The target is an AMP-binding enzyme from Enterobacterales, or possibly one domain of it.

Target sequence: MQIAKIYSLELENILSTYRGVREVAVIPTPSPVYGEEPVAFIVPDGQHHLTSEEILDWLKVKIARFKLPARIIFTRALPRTHNGKVSKQQLKTRLAESIITLSTEDKK

Starting nanobody, numbered sequentially along the chain: QVQLVESGGGLVQAGGSLRLSCAASGFISNPIMLAWYRQAPGKEREWVAAILASNGRSKYADSVKGRFTISRDNAKNTVYLQMNSLKPEDTAVYYCYVFADDNYWGQGTQVTVSA

Here is the predicted structure of the unmutated complex.
């Protein structure tokens, strides 16, 4: 599988239209197994139960398969700068620390 | 237009060593993680090693643990990969990667390990 070019703004715009999505940020993220893959952080509106499977199935009819986010992470809020903008830097820091410290199947 | 440039690749016999270097052609804002990936012919690109810019904590793929060491120069955002006890299965193009405000890939350097 080749690493697809990541279209963060396109994915954010599409995902923001899904019923029950309040906020979204998409980060092109290093994969511990593969090169780079999109990861979507989604804040639900609290009135709908959202699942990654539902959202991915919905996306599949809207965009090419190689553009799909590899992971969807649900969170209560997105980190923000003092200006109130979403801080992708803080999301990237969380992802990098998770990659280095987290074992997906076993302890190291 | 920052570019990552790898160097130090080449042909080496099994059991030998190589040291890869990766330098940026310009300024990289807020580096978070620096890493090496590799891609053998006909295979997908795979992660080899990564290092956090903040504290130097490192992680390695199981296939290279104990043989490879990632390190960085804090002042220059330069990352190195010391490869010891090389095996033919380490033959691949090695890519430098920097995870920062933007994400950067290098052009790759060939490492060939002969039996």

All structures and changes in binding described here are computed predictions, not measurements.

Round 1 changes L to W at position 52, in the binder's CDR2, and predicted binding is reduced. The tryptophan meets the same helical target residues as the leucine, A96, E97 and I100, but the pose shifts. Binder R57 gains a salt bridge to target E97, while binder Y37 and K59 lose hydrogen bonds to the target backbone. The large ring may not fit without moving its neighbors. The starting design remains the parent.

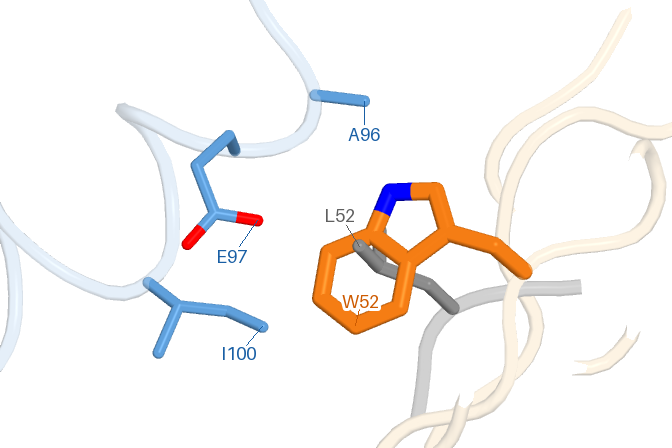
L to W at position 52, with the old side chain in gray, the new one in orange, and target A96, E97 and I100 in blue. Throughout, dashed lines are the polar contacts of just the one model drawn; the discussion ignores those that don't recur across predictions.

Round 2 combines N to D at position 30, L to K at 52 and K to V at 59. Predicted binding is greatly reduced, and no reliable complex emerges. In the parent, binder L52 and K59 both touch target I100, and K59 hydrogen-bonds to the target's I99 backbone. Adding charge beside this hydrophobic patch and removing that bond could both be costly.

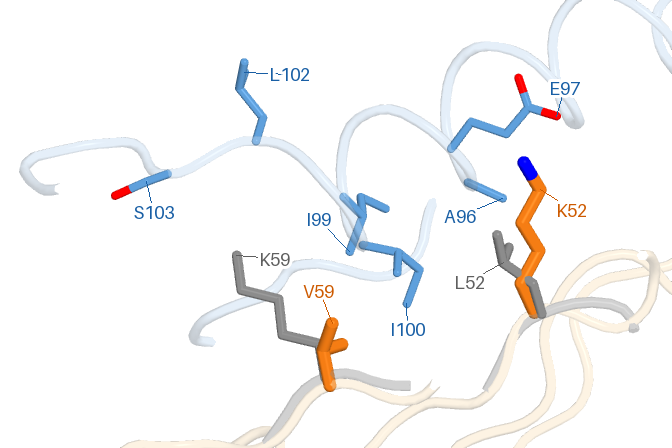
L to K at 52 and K to V at 59, overlaid on the parent's pose near target A96, I99 and I100.

Round 3 changes F to Q at position 99, in CDR3, which reduces predicted binding. The phenylalanine lies against target I27, T29, P30, K92 and A96, spanning a strand and a helix. Of these, glutamine reaches only K92. A flexible, polar side chain seems a poor substitute for a ring that covers both surfaces.

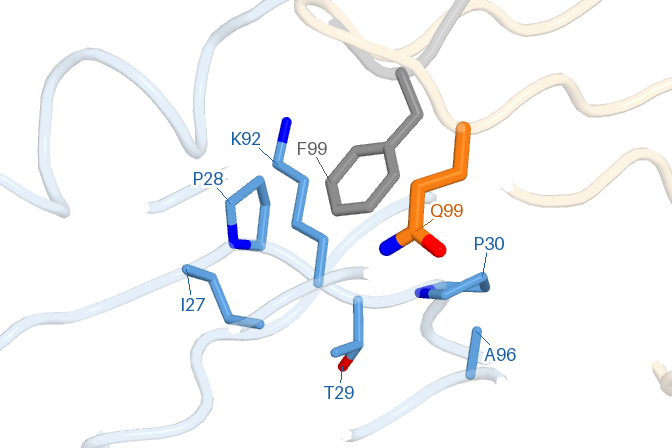
F to Q at position 99, with target I27, T29, P30, K92 and A96.

Round 4 brings N to A at position 30, M to R at 33 and I to Y at 51, and predicted binding is sharply reduced. The variant's placement is uncertain. The parent's M33 sits against nonpolar target P30, A96 and I100, an unlikely home for arginine's charge. Binder I51 has no consistent target contact, though a tyrosine there could disturb the nanobody's own structure.

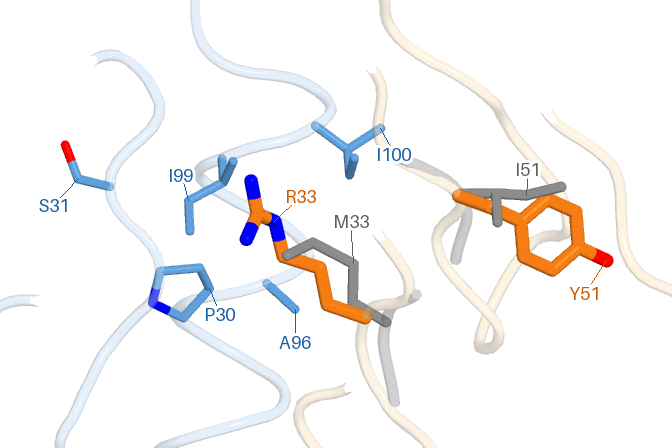
M to R at 33 and I to Y at 51, superimposed on the parent's pose beside target P30, A96 and I100.

Round 5 alters CDR2 with L to Y at position 52, R to F at 57 and K to E at 59. The result is greatly reduced predicted binding, with no dependable pose. All three original residues touch target I100. The changes add bulky rings and make the loop more negative near target E97, but their effects cannot be separated.

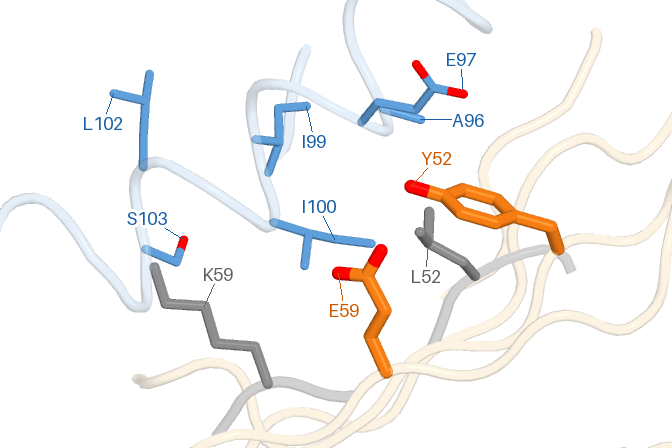
L to Y at 52 and K to E at 59, near target E97, I99 and I100.

Round 6 makes P to V at position 31, L to E at 34, K to H at 59 and D to E at 101. Predicted binding is improved, and this becomes the parent. Binder positions 31 and 34 make no steady target contact before or after. H59 still touches target I100 but lacks lysine's hydrogen bond, and E101 keeps the backbone hydrogen bond to target K92. Elsewhere, binder N30 gains a backbone hydrogen bond to target Q89, and binder I32 and E44 reach target T93 and P32 respectively. The gain may come from a subtle reseating, and no single change can be credited.

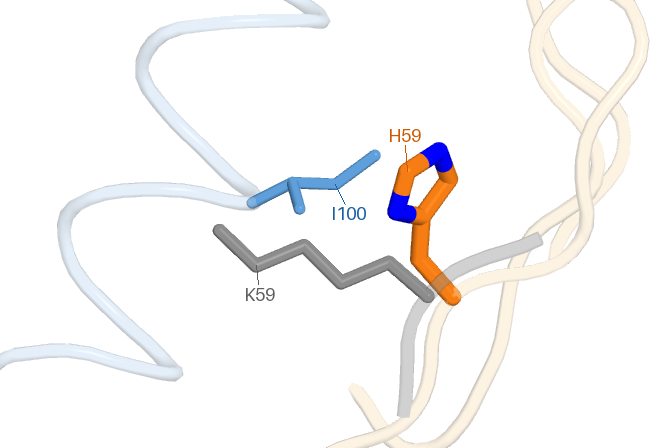
K to H at position 59 beside target I100, with the old binder laid onto the new pose.

Round 7 tries M to G at position 33, F to N at 99 and E to G at 101. Predicted binding is much reduced, and the complex cannot be modelled with confidence. Binder M33 and F99 both cover target A96, so shrinking them together probably strips the interface of much nonpolar surface. The glycines may also loosen the loops.

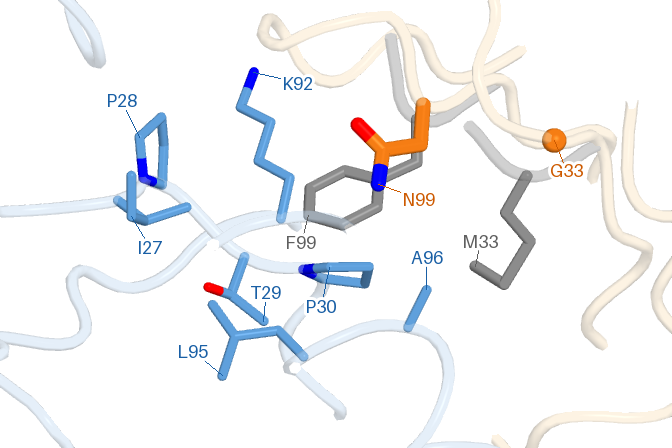
M to G at 33 and F to N at 99, placed on the parent's pose near target T29, K92 and A96.

Round 8 changes Y to V at position 97, at the base of CDR3, and predicted binding is strongly reduced. Valine still touches target P30, but binder E44 leaves target P32 and binder N103 loses its hydrogen bond to target K92. The short, branched side chain may support the surrounding contacts less well.

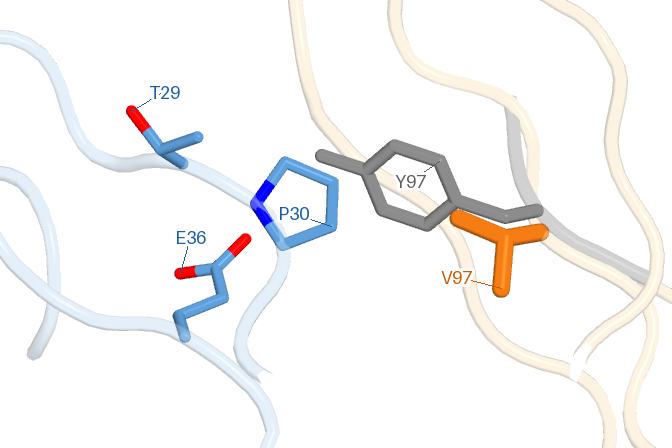
Y to V at position 97, with target T29, P30 and E36.

Round 9, H to F at position 59, greatly reduces predicted binding. Either ring rests against target I100, and the only contact lost is between binder E44 and target V33. The contacts do not explain so large an effect.

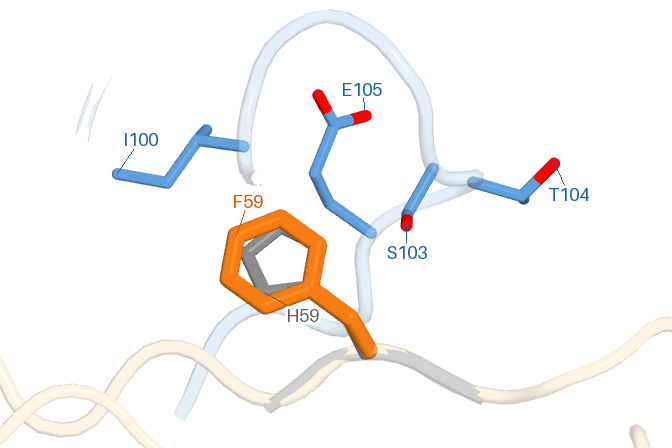
H to F at position 59 near target I100, S103 and T104, with the old binder laid onto the new pose.

Round 10 changes F to Y at position 99, A to G at 100 and Y to F at 104. Predicted binding is reduced. Binder Y99 gains a hydrogen bond to the backbone of target P28 but no longer touches target T29. G100 keeps the backbone bond to target K92, and position 104 has no steady contact either way. Binder R45 also loses a backbone bond to target P32, so the new hydrogen bond may not repay the losses.

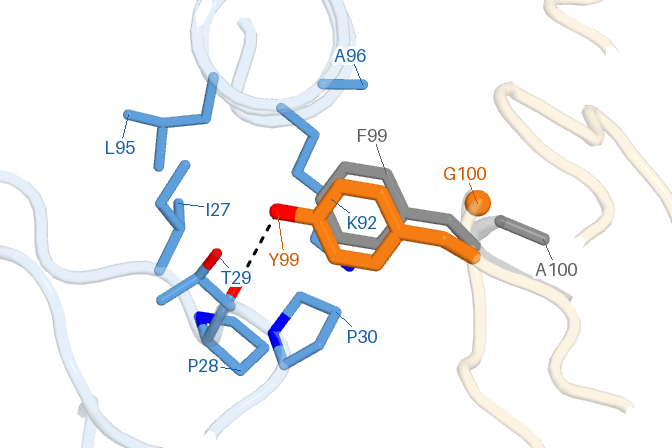
F to Y at 99 and A to G at 100, with target P28, T29, K92 and A96.

Round 11 changes D to W at position 102, in CDR3, leaving predicted binding reduced. The aspartate's salt bridge to target K5 gives way to contact with target M1, Q2 and K5. Binder N30 also leaves target Q89, and binder N103 loses its hydrogen bond to target K92. Making room for tryptophan may strain these other contacts.

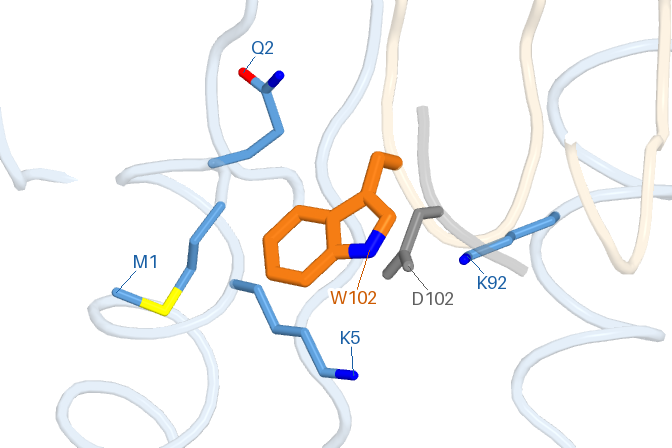
D to W at position 102, with target M1, Q2 and K5.

Round 12 changes M to F at position 33, in CDR1. Predicted binding is improved, and the variant takes over as parent. Phenylalanine keeps methionine's contacts with target A96 and I100 and adds target I99, which binder F99 now touches too. The broad ring plausibly covers this hydrophobic helix face more fully.

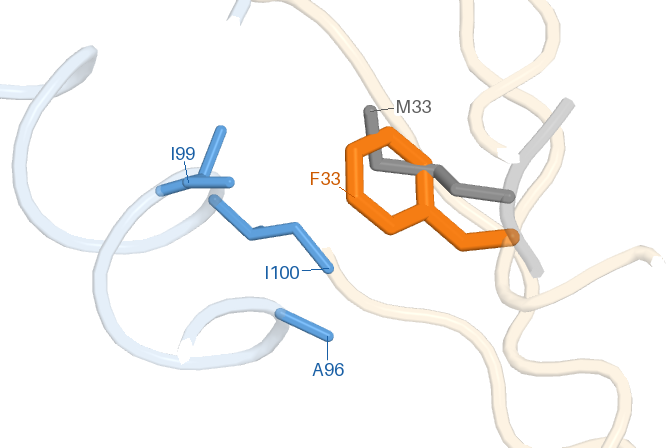
M to F at position 33, against target A96, I99 and I100.

Round 13 combines F to L at position 33, H to K at 59, F to M at 99 and D to P at 102, and predicted binding is heavily reduced. Binder L33 falls short of target I99, M99 retains only target K92, and P102 gives up the salt bridge to target K5. The pose shifts. Binder K59 regains its hydrogen bond and E101 forms a salt bridge with target K92, but these apparently cannot offset the thinner hydrophobic contact and other losses.

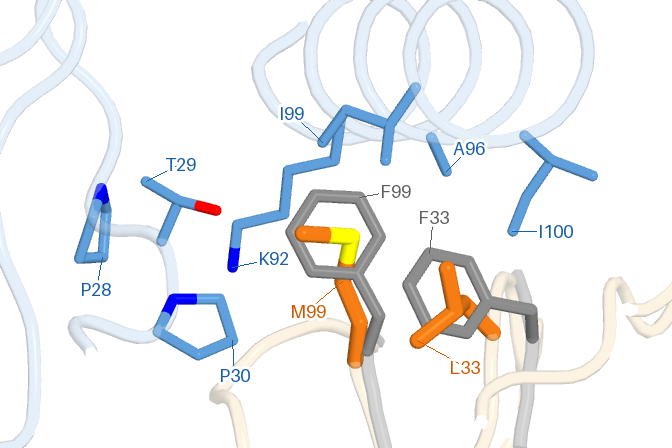
F to L at 33 and F to M at 99, with target T29, K92, A96, I99 and I100.

Round 14 makes N to Q at position 30, F to Q at 99, D to E at 102 and N to Y at 103. Predicted binding is greatly reduced, with no trustworthy pose. Glutamine at 99 is already unfavorable alone in round 3. The parent's N103 hydrogen-bonds to target E36, K92 and the P28 backbone, an arrangement that tyrosine is probably too large to reproduce.

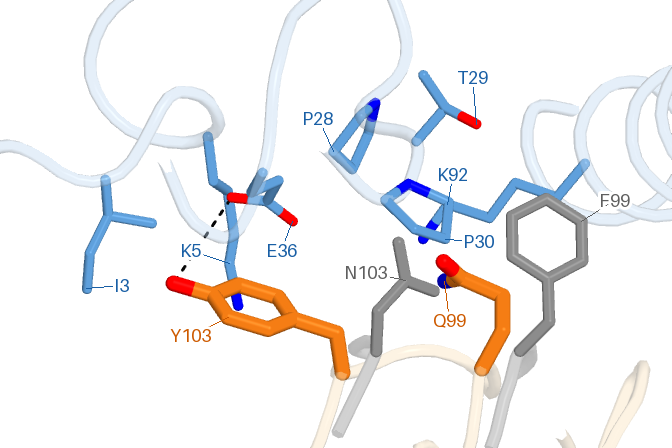
F to Q at 99 and N to Y at 103, near target P28, E36 and K92.

Round 15 tries N to M at position 30, L to Y at 52, D to N at 102 and N to L at 103. Here predicted binding is sharply reduced and the binding mode is unresolved. Leucine's side chain cannot make the hydrogen bonds of binder N103, and neutral N102 cannot form a salt bridge with target K5. Either loss could contribute, as could the ring at 52.

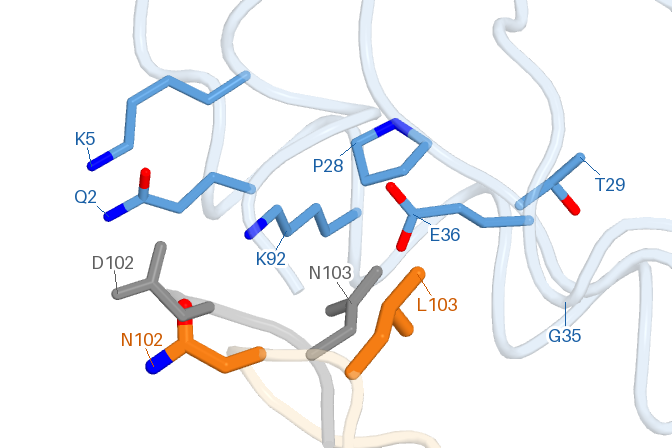
D to N at 102 and N to L at 103, near target K5, P28, E36 and K92.

Round 16 changes Y to Q at position 97, and predicted binding is greatly reduced. Glutamine keeps the contact with target P30, which binder N103 now also touches. However, binder Y37 loses target P30, and binder E44 and R45 lose interactions with target P32. In this parent, the tyrosine seems to help seat the framework against that target loop.

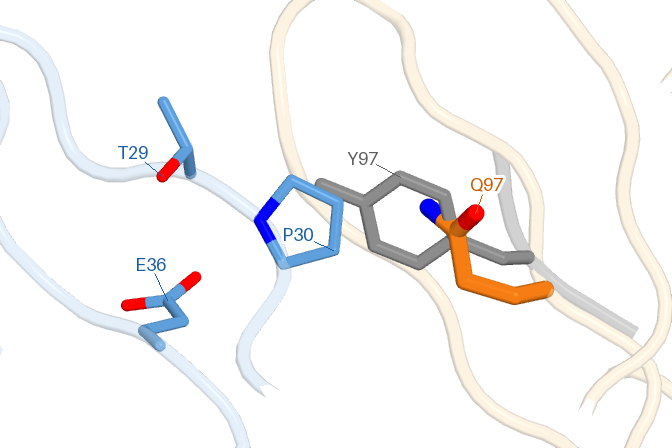
Y to Q at position 97, beside target T29, P30 and E36.

Round 17 brings L to V at position 52, Y to D at 97 and N to G at 103. Predicted binding is far reduced, and no convincing pose is found. Glycine removes the hydrogen-bonding side chain of binder N103, while aspartate would put a negative charge near target E36. Valine also offers less reach toward target I100.

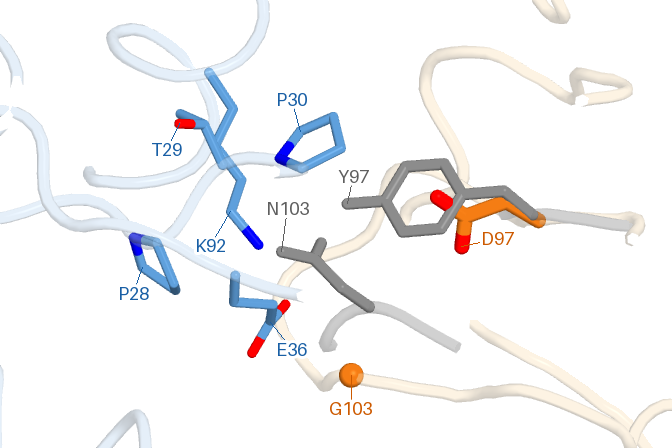
Y to D at 97 and N to G at 103, overlaid on the parent's pose near target P28, P30 and E36.

Round 18 combines N to D at position 30, F to M at 33 and Y to Q at 97. Predicted binding is improved, making this the parent. Binder D30 no longer engages target Q89, M33 keeps target A96, I99 and I100, and Q97 stays on target P30. Binder E44 loses target P32, as in round 16, but binder Y37 and W105 now pick it up. This rearrangement may explain why a glutamine that is costly alone is accepted here, though no one change can take the credit.

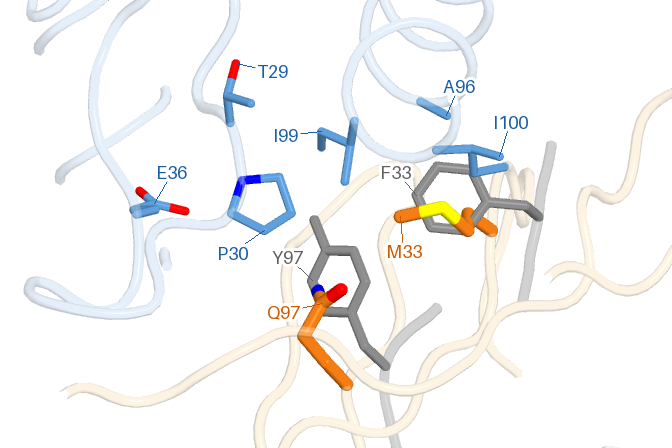
F to M at 33 and Y to Q at 97, with target P30, A96, I99 and I100.

Round 19 changes D to Y at position 102, and predicted binding is essentially unchanged. Tyrosine trades the salt bridge with target K5 for contact with target Q2 and K5, and binder W47 gains target I100. These exchanges appear to balance, and the parent is kept.

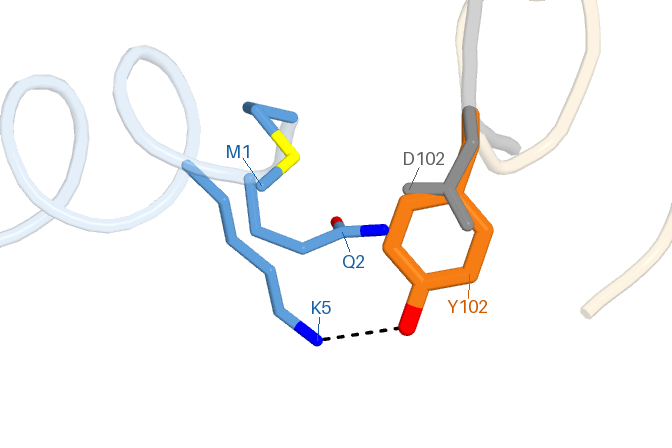
D to Y at position 102, near target M1, Q2 and K5.

The best design comes from round 18, with a confidently modelled interface and predicted binding greatly improved over the start. It carries D30, V31, E34, H59, Q97 and E101, with position 33 back at methionine.

Final nanobody: QVQLVESGGGLVQAGGSLRLSCAASGFISDVIMEAWYRQAPGKEREWVAAILASNGRSHYADSVKGRFTISRDNAKNTVYLQMNSLKPEDTAVYYCQVFAEDNYWGQGTQVTVSA

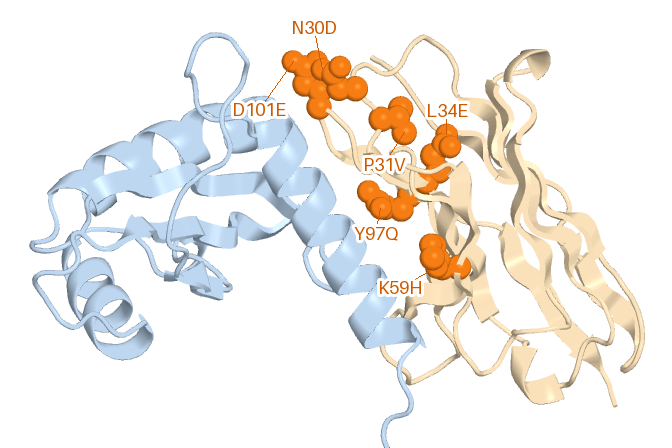
The final complex, with the target in pale blue, the binder in pale orange and side chains that differ from the start as orange spheres.

The predictions favor a binder that covers the target's hydrophobic helix face at A96, I99 and I100, using methionine or phenylalanine at binder position 33, leucine at 52 and histidine at 59. They favor phenylalanine at 99, reaching across target P30, K92 and A96. Beside it, the backbone of binder 100 and 101 bonds to target K92, and a small polar asparagine at 103 bonds to target P28 and E36. Binder E101 and D102 pair with target K5, although tyrosine at 102 does about as well. Framework residues Y37, R45 and W105 gather around target P32.

The predictions disfavor glutamine at binder position 99, tryptophan at 52 or 102, and phenylalanine at 59. Combinations that put charge at 33 or 52, or replace N103, also fare poorly, though the blame there is shared. Position 97 depends on context: valine or glutamine alone is unfavorable, and glutamine is favored only alongside the changes at 30 and 33.